# Reading an antibody interface on a MazG domain

A phenylalanine on one of the target's helices lay where the antibody's two chains met, ringed by aromatic and aliphatic side chains. The target was the NTP pyrophosphohydrolase MazG putative catalytic core domain-containing protein from Cyanophyceae, and the binder was an antibody Fv. Every structure and binding outcome here came from prediction, and none was tested by experiment.

Target sequence: MIPASVKPSSWLEKGIQIEKVNSLNLFKLTDELQDRMQELVDKKLSDSLTPKEASELEAIGDLIFIVTYINGQIVSAAQQSQDTETWEQKLDKN

Starting design: VH: QVQLVQSGAEVKKPGASVKVSCKASGYTFTLYIMHWVRQAPGQGLEWMGYISTSAGDTKYAQNFQDRVTMTRDTSISTAYMELSRLRSDDTAVYYCARTPIYLDGGLPIDYWGQGTTVTVSS VL: DIVMSQSPSSLSASVGDRVTITCKSSQSLYYEKYGINLLAWYQQKPGKSPKLLIYWANLLESGVPDRFSGSGSGTDFTLTISSLQPEDFATYYCQQYLSSITFGQGTKLEIK

Folding the sequences together gives this model.
């Protein structure tokens, strides 16, 4: 029996970009993905989603959760290495 | 880049209504729920309700159910909150604030408007 | 509604102090679908709107100084400022977003 797993959305390559925020490289949703999400959300609200579109929307939600979690870990990792990076930053200024 | 710009301060008499606007820019308006939160002088934050900006569905806090109306105009990315039958204890700063609609509400308010002061006095 | 109880309601501390603010919810804030706690912390300076500090109980919002941290789970949560700075004097609110929204009553932090 193959266990259930989280599969990458078809939007992984086109839906995610990297943007610099406060000296960190964080993941952001592309305009293309946001436009598609708006379309799917509108269809959900009007009860016109097909089963395939409903699966697409759920997969996009899981992708956003993963991206949000990873961004939080990137911020957290910067905190955990602060003593080392702060010392190195002082050396770079000199 | 994300902005929530609210309408200016209002002075009202008891019994009147006030309508506060919140214009959004720098993001996809219909992918966020708009909350309204008020703060009386020297007091804490009080949630009033939200509007789903795409569908227009609303949920109001019990204390405001009979007096508040929340609307939006997606063509200008603007949300509105109208509070009727004003009393002196409605004197407060009123904030709009957004949350993403995705993750089933699992994301926090991440941006607040600048606030609109409403003063109710005779 | 989920009641949020915050303590202390006010405190005074000196620059460099470690400060701890607690928040207790009347119900667990654990969100089973993603295994996270739906609790946030906000900072509000006088005359300004609130600013997000911490989400999912323990994740730091980007751009927030790393002296801020969040901990706890279920019903008991803590905001910690490891080394208080002059710009940290403000009022701090916890907030649940599991079911509607409710805020704690706030903790006013004053610098001695």
């Amino acid at each position: 029996m193959i266990p259930a797993s989280v599969k990458p959305s078809s939007w992984l390559e086109k839906g995610i970009q990297i943007e610099k925020v406060n000296s960190l490289n964080l993941f952001k949703l592309t305009d293309e993905l946001q436009d598609r999400m708006q379309e799917l959300v509108d269809k959900k609200l009007s009860d016109s989603l097909t089963p395939k579109e409903a699966s697409e929307l759920e997969a996009i939600g899981d992708l956003i959760f993963i991206v949000t979690y990873i961004n939080g870990q990137i911020v957290s990792a910067a905190q955990q290495s602060q003593d080392t990076e702060t010392w190195e930053q002082k050396l770079d200024k000199n | 880049q994300v902005q929530l710009v609210q309408s200016g301060a209002e002075v009202k008499k008891p019994g009147a209504s006030v309508k506060v606007s919140c214009k959004a820019s720098g993001y996809t308006f219909t992918l966020y729920i708009m909350h309204w939160v008020r703060q009386a002088p020297g007091q804490g934050l009080e949630w009033m309700g939200y509007i789903s900006t795409s569908a227009g569905d609303t949920k109001y806090a019990q204390n405001f159910q009979d007096r508040v109306t929340m609307t939006r105009d997606t063509s200008i990315s603007t949300a509105y909150m109208e509070l009727s039958r004003l009393r002196s204890d409605d004197t407060a700063v009123y904030y709009c604030a957004r949350t993403p609609i995705y993750l089933d509400g699992g994301l926090p308010i991440d941006y607040w408007g600048q606030g609109t002061t409403v003063t109710v006095s005779s | 509604d989920i009641v949020m109880s915050q303590s202390p309601s006010s405190l005074s501390a000196s620059v460099g102090d470690r400060v701890t603010i607690t928040c207790k919810s009347s119900q667990s804030l654990y969100y089973e679908k993603y295994g996270i706690n739906l609790l946030a912390w906000y900072q509000q300076k006088p005359g300004k709107s609130p600013k997000l500090l911490i989400y999912w109980a323990n994740l730091l919002e980007s751009g927030v100084p790393d002296r801020f941290s969040g901990s706890g789970s279920g019903t008991d949560f803590t905001l910690t400022i490891s080394s208080l700075q002059p710009e940290d004097f403000a009022t701090y609110y916890c907030q649940q977003y599991l079911s509607s929204i409710t805020f704690g009553q706030g903790t006013k932090l004053e610098i001695k």

Numbering is sequential along each chain. Antibody residues are marked heavy or light, and all others belong to the target.

That phenylalanine, F65, initially touched heavy L103 and light Y34, I36 and W56. The heavy chain also covered M37, Q38, V41 and L45, while light CDR-L2 reached G72, V75 and N22. Each round mutated the baseline, meaning the best design so far.

## Round 1: heavy S52Y

Heavy S52, in CDR-H2, had no lasting contact with the target and was changed to tyrosine. Predicted affinity was higher, and the variant became the baseline.

The ring lay against V41 and L45, probably covering hydrophobic surface beyond serine's reach. The pose also shifted: heavy S54 and Y102 gained hydrogen bonds to D42 and Q34, respectively, while heavy L31 left M37 and heavy A55 left L45.

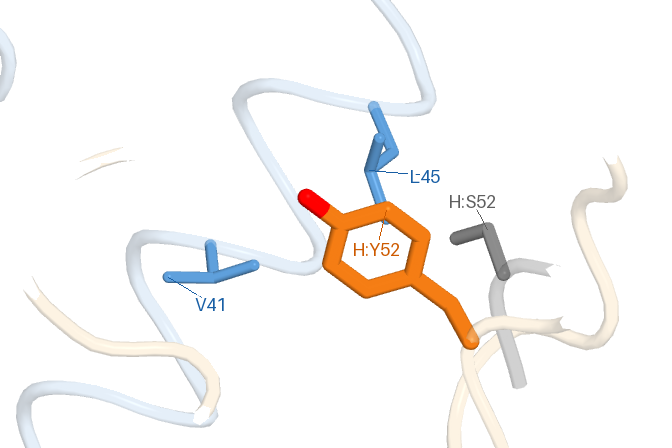
Heavy S52Y beside V41 and L45, with the old side chain gray, the new one orange and target residues blue. Dashes in these pictures mark polar contacts in a single prediction; some don't hold up in repeat predictions, and the text doesn't count them.

## Round 2: light L59M

Methionine replaced light L59, which grazed G72 and Q73 from CDR-L2. The variant scored level with the baseline and was not kept.

Methionine rested on Y69 and G72, but hydrogen bonds from heavy Y102 to Q34 and light S62 to N22 disappeared. The gains and losses may have cancelled.

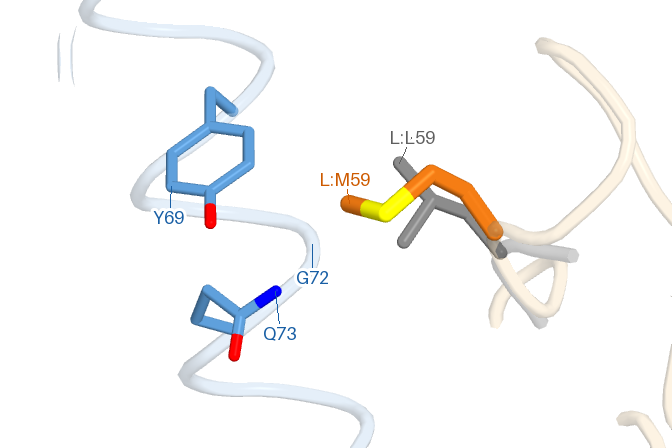
Light L59M with target Y69, G72 and Q73.

## Round 3: heavy L103W and light Y34A

Heavy L103, in CDR-H3, touched G61, I64 and F65, while light Y34, in CDR-L1, hydrogen-bonded to D62 and leaned on F65. Changing them to tryptophan and alanine was predicted to diminish binding greatly, so the baseline stood.

No reliable pose emerged. Tryptophan may have crowded the helix, or alanine may have removed needed contacts.

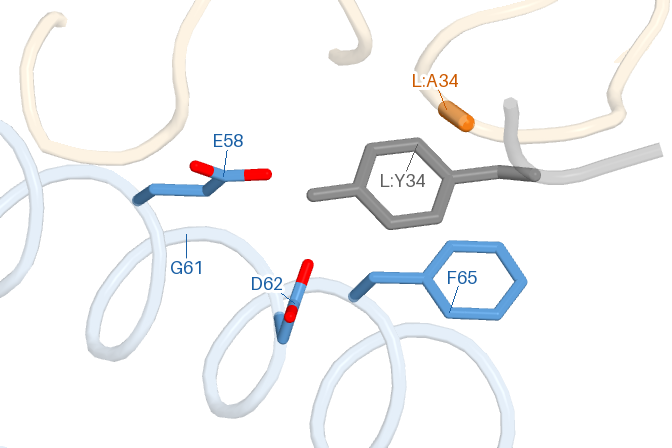
Light Y34A laid onto the baseline pose near target G61, D62 and F65.

## Round 4: heavy D57S

Heavy D57, which rested against L45 from CDR-H2, became serine. Predicted affinity was essentially unchanged, and aspartate stayed.

Serine only brushed L45, suggesting that neither the charge nor the closer packing mattered much.

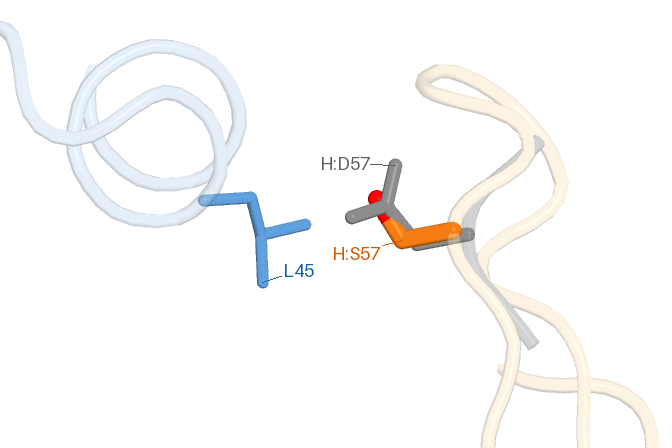
Heavy D57S beside target L45.

## Round 5: heavy L31T and heavy L103D

Threonine replaced heavy L31, which touched Q34 and Q38 from CDR-H1, and aspartate replaced heavy L103 beside G61, I64 and F65. The result was a better predicted binder, and both mutations were carried forward.

Threonine hydrogen-bonded to Q34, plausibly suiting that polar patch, whereas aspartate found no steady partner. Light Y55 gained contact with T68, light I36 loosened from F65, and heavy Y102 lost L29 and Q34. These mixed changes did not clearly explain the gain, and neither mutation could be credited alone.

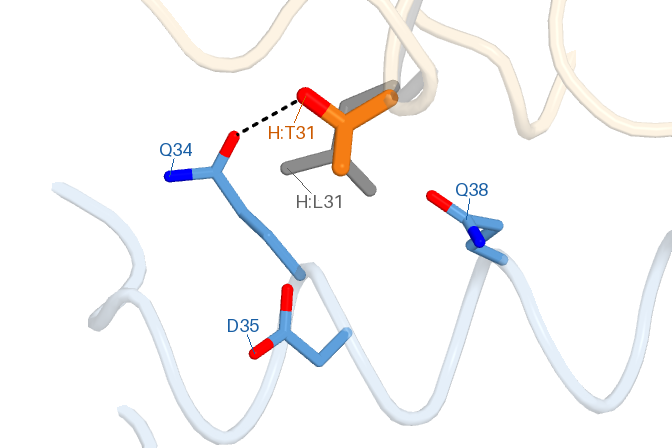
Heavy L31T with target Q34, D35 and Q38.

## Round 6: heavy Y52S

Heavy Y52, lying across V41 and L45, was returned to serine. The variant scored far below the baseline and was dropped.

The complex could not be modelled with confidence. Together with round 1, this suggested that the ring anchored the heavy chain on the hydrophobic patch.

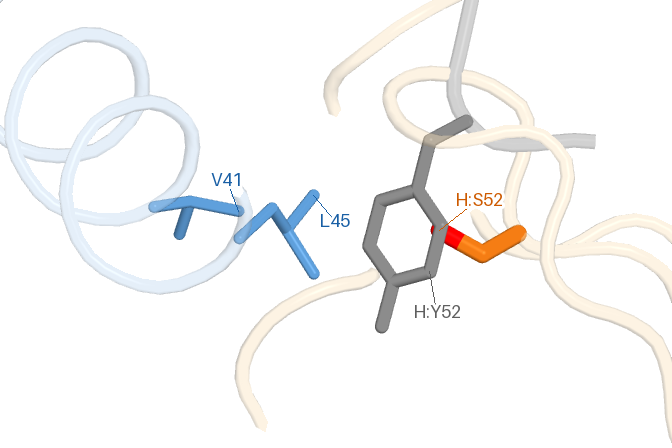
Heavy Y52S with target V41 and L45.

## Round 7: heavy Y32N

Heavy Y32, in CDR-H1, made only glancing contact with Q34. Its mutation to asparagine was expected to reduce affinity sharply, and tyrosine was retained.

The pose became uncertain, which so slight a contact did not explain. The ring may have supported the antibody's own loops.

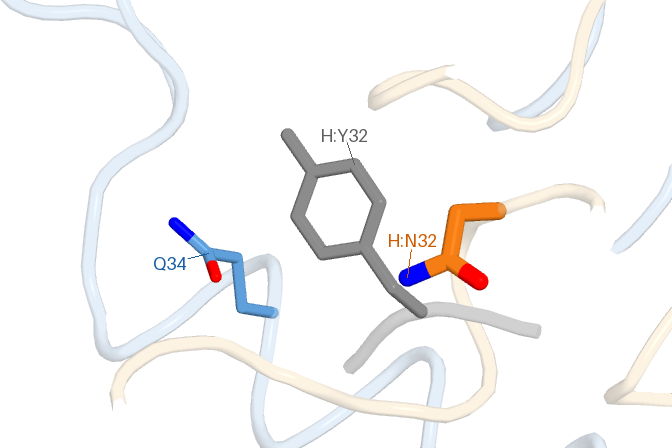
Heavy Y32N near target Q34.

## Round 8: heavy D57G and light E61Y

Glycine replaced heavy D57 against L45, and tyrosine replaced light E61, which skimmed V75 from CDR-L2. Predicted affinity was much lower, and neither mutation was kept.

Neither new residue held a target contact. Light Y34 lost a hydrogen bond to the G61 backbone, although light I36 regained F65. Since serine had been tolerated at heavy 57, glycine's flexibility or the new tyrosine's bulk seemed likelier causes than the loss of aspartate.

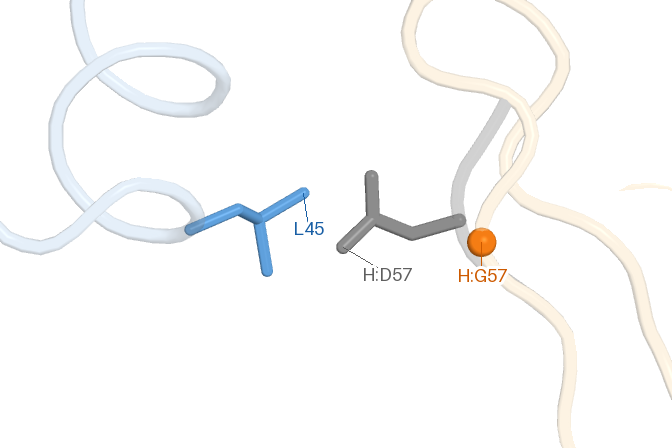
Heavy D57G beside target L45.

## Round 9: heavy T31D and light Y34H

Heavy T31 hydrogen-bonded to Q34, while light Y34 bonded to G61 and D62 and touched F65. With aspartate and histidine in their places, the variant was a far poorer predicted binder and was set aside.

Its placement was unreliable. Aspartate may have been repelled by target D31 and D35, and histidine may have been too short to keep tyrosine's bonds.

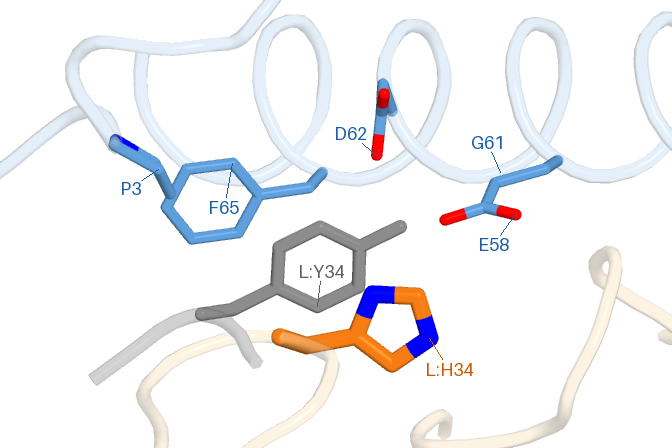
Light Y34H laid onto the baseline pose near target G61, D62 and F65.

## Round 10: light I36F

Light I36, in CDR-L1, was just grazing F65 when it was changed to phenylalanine. This scored far below the baseline, so isoleucine remained.

No convincing pose was found. A neighbouring aromatic does not guarantee stacking, and with light Y34 and W56 already around F65, another ring perhaps lacked room.

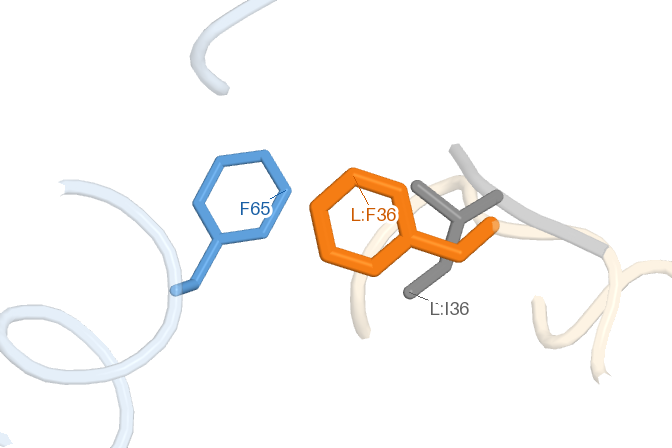
Light I36F laid onto the baseline pose beside target F65.

## Round 11: heavy T31G and light Y34K

Glycine replaced heavy T31, the partner of Q34, and lysine replaced light Y34 at G61, D62 and F65. The pair was predicted to diminish binding severely and was discarded.

The model gave no dependable contacts. Glycine offered Q34 no side chain, and lysine, though complementary in charge to D62, lacked a flat face for F65. Either could have been responsible.

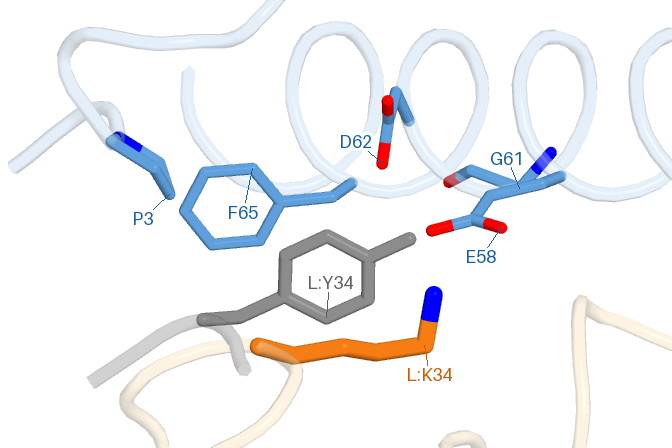
Light Y34K laid onto the baseline pose near target G61, D62 and F65.

## Round 12: heavy T31W and light Y34R

Heavy T31, bonded to Q34, became tryptophan, and light Y34, against G61, D62 and F65, became arginine. These mutations were expected to enhance affinity, and both entered the baseline.

Tryptophan spread across D31, Q34, D35 and Q38 and hydrogen-bonded to D35. Arginine kept the G61 backbone bond and the F65 contact while forming a salt bridge with D62, and light I36 settled back onto F65. Both new side chains combined a flat surface with a hydrogen-bond donor, which probably suited these acidic stretches of helix.

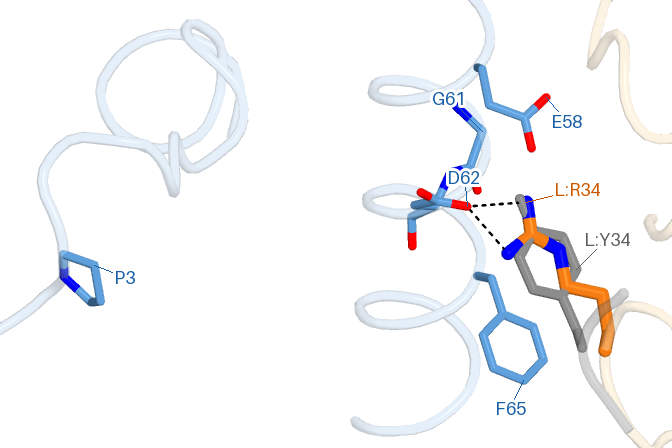
Light Y34R with target G61, D62 and F65.

## Round 13: light S62R

Light S62, in CDR-L2, hydrogen-bonded to N22 in a target loop. With arginine there, predicted affinity was far lower, and serine was kept.

The antibody could not be placed confidently. A long, charged side chain probably fitted poorly where a small hydroxyl had reached its partner.

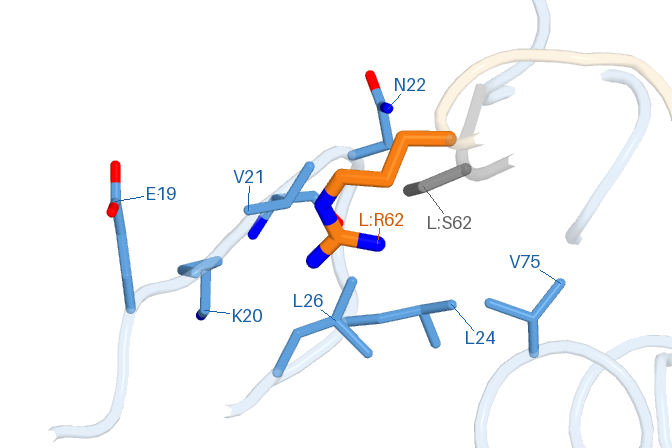
Light S62R laid onto the baseline pose near target V21, N22, L26 and V75.

## Round 14: heavy T30H and heavy W31R

In CDR-H1, histidine replaced heavy T30, which hydrogen-bonded to Q38, and arginine replaced heavy W31, which covered D31, Q34, D35 and Q38. The variant was a much poorer predicted binder, leaving the baseline unchanged.

Arginine formed salt bridges with D31 and D35, but histidine touched Q38 without a hydrogen bond, and heavy S54 no longer packed against Q38. The new charge pairs apparently could not offset the lost ring, the looser hold on Q38, or both.

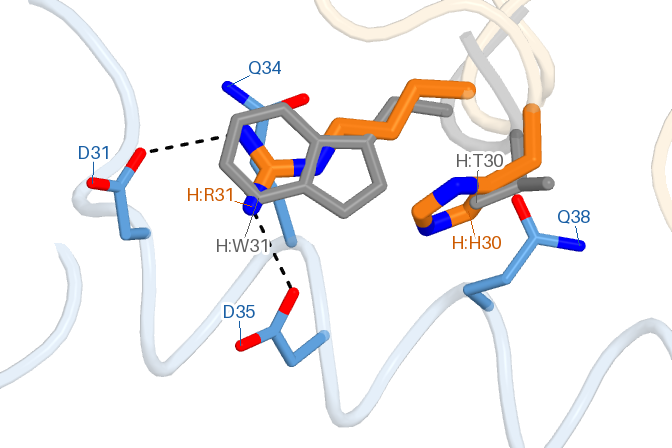
Heavy T30H and W31R with target D31, Q34, D35 and Q38.

## Round 15: heavy W31Y and light R34Y

Tyrosines replaced heavy W31, on the patch from D31 to Q38, and light R34, at G61, D62 and F65. The variant scored about the same as the baseline, which stayed in place.

Heavy Y31 hydrogen-bonded to D35 and the D31 backbone. Light Y34 bonded to G61 and D62 and touched P3 and F65, while light D66 came near the like-charged D83. This variant differed from the round 5 design only at heavy 31, suggesting that an aromatic there helped even without arginine at light 34.

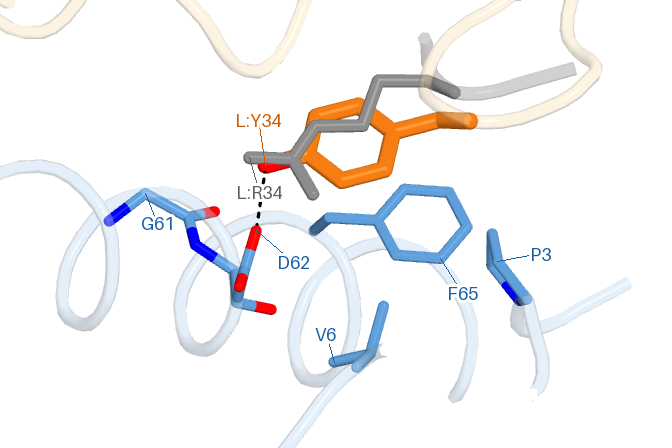
Light R34Y with target P3, G61, D62 and F65.

## What the predictions favored

The best design came from round 12. It carried heavy L31W, S52Y and L103D with light Y34R, and its predicted affinity was far higher than that of the starting design.

Final design: VH: QVQLVQSGAEVKKPGASVKVSCKASGYTFTWYIMHWVRQAPGQGLEWMGYIYTSAGDTKYAQNFQDRVTMTRDTSISTAYMELSRLRSDDTAVYYCARTPIYDDGGLPIDYWGQGTTVTVSS VL: DIVMSQSPSSLSASVGDRVTITCKSSQSLYYEKRGINLLAWYQQKPGKSPKLLIYWANLLESGVPDRFSGSGSGTDFTLTISSLQPEDFATYYCQQYLSSITFGQGTKLEIK

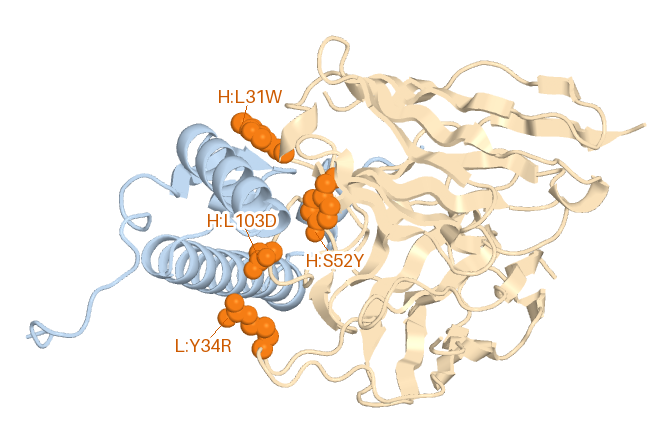
The final complex, with the target pale blue, the binder pale orange and side chains that differ from the start as orange spheres.

In this confidently modelled interface, heavy D103 touched L57 and formed a salt bridge with K44, and light K33 paired with E58. Heavy I101 on V41, heavy Y102 on G61 and I64, and light W56 on F65, T68 and Y69 supplied packing from positions that were never varied.

The predictions favored tyrosine at heavy 52 to cover V41 and L45, and a hydrogen-bonding aromatic, tryptophan or tyrosine, at heavy 31. At light 34, they favored arginine or tyrosine, each able to bond with G61 and D62 while lying against F65. They also favored keeping a small polar serine at light 62, isoleucine at light 36 and tyrosine at heavy 32. Heavy 57 and light 59 tolerated modest changes.

The clearest things to avoid were removing the rings at heavy 32 or 52 and adding bulk at light 36 or 62. Alanine, histidine or lysine at light 34, glycine or a charged residue at heavy 31, and histidine at heavy 30 also accompanied much lower predicted affinity, but only in paired mutations, so their individual effects remained uncertain.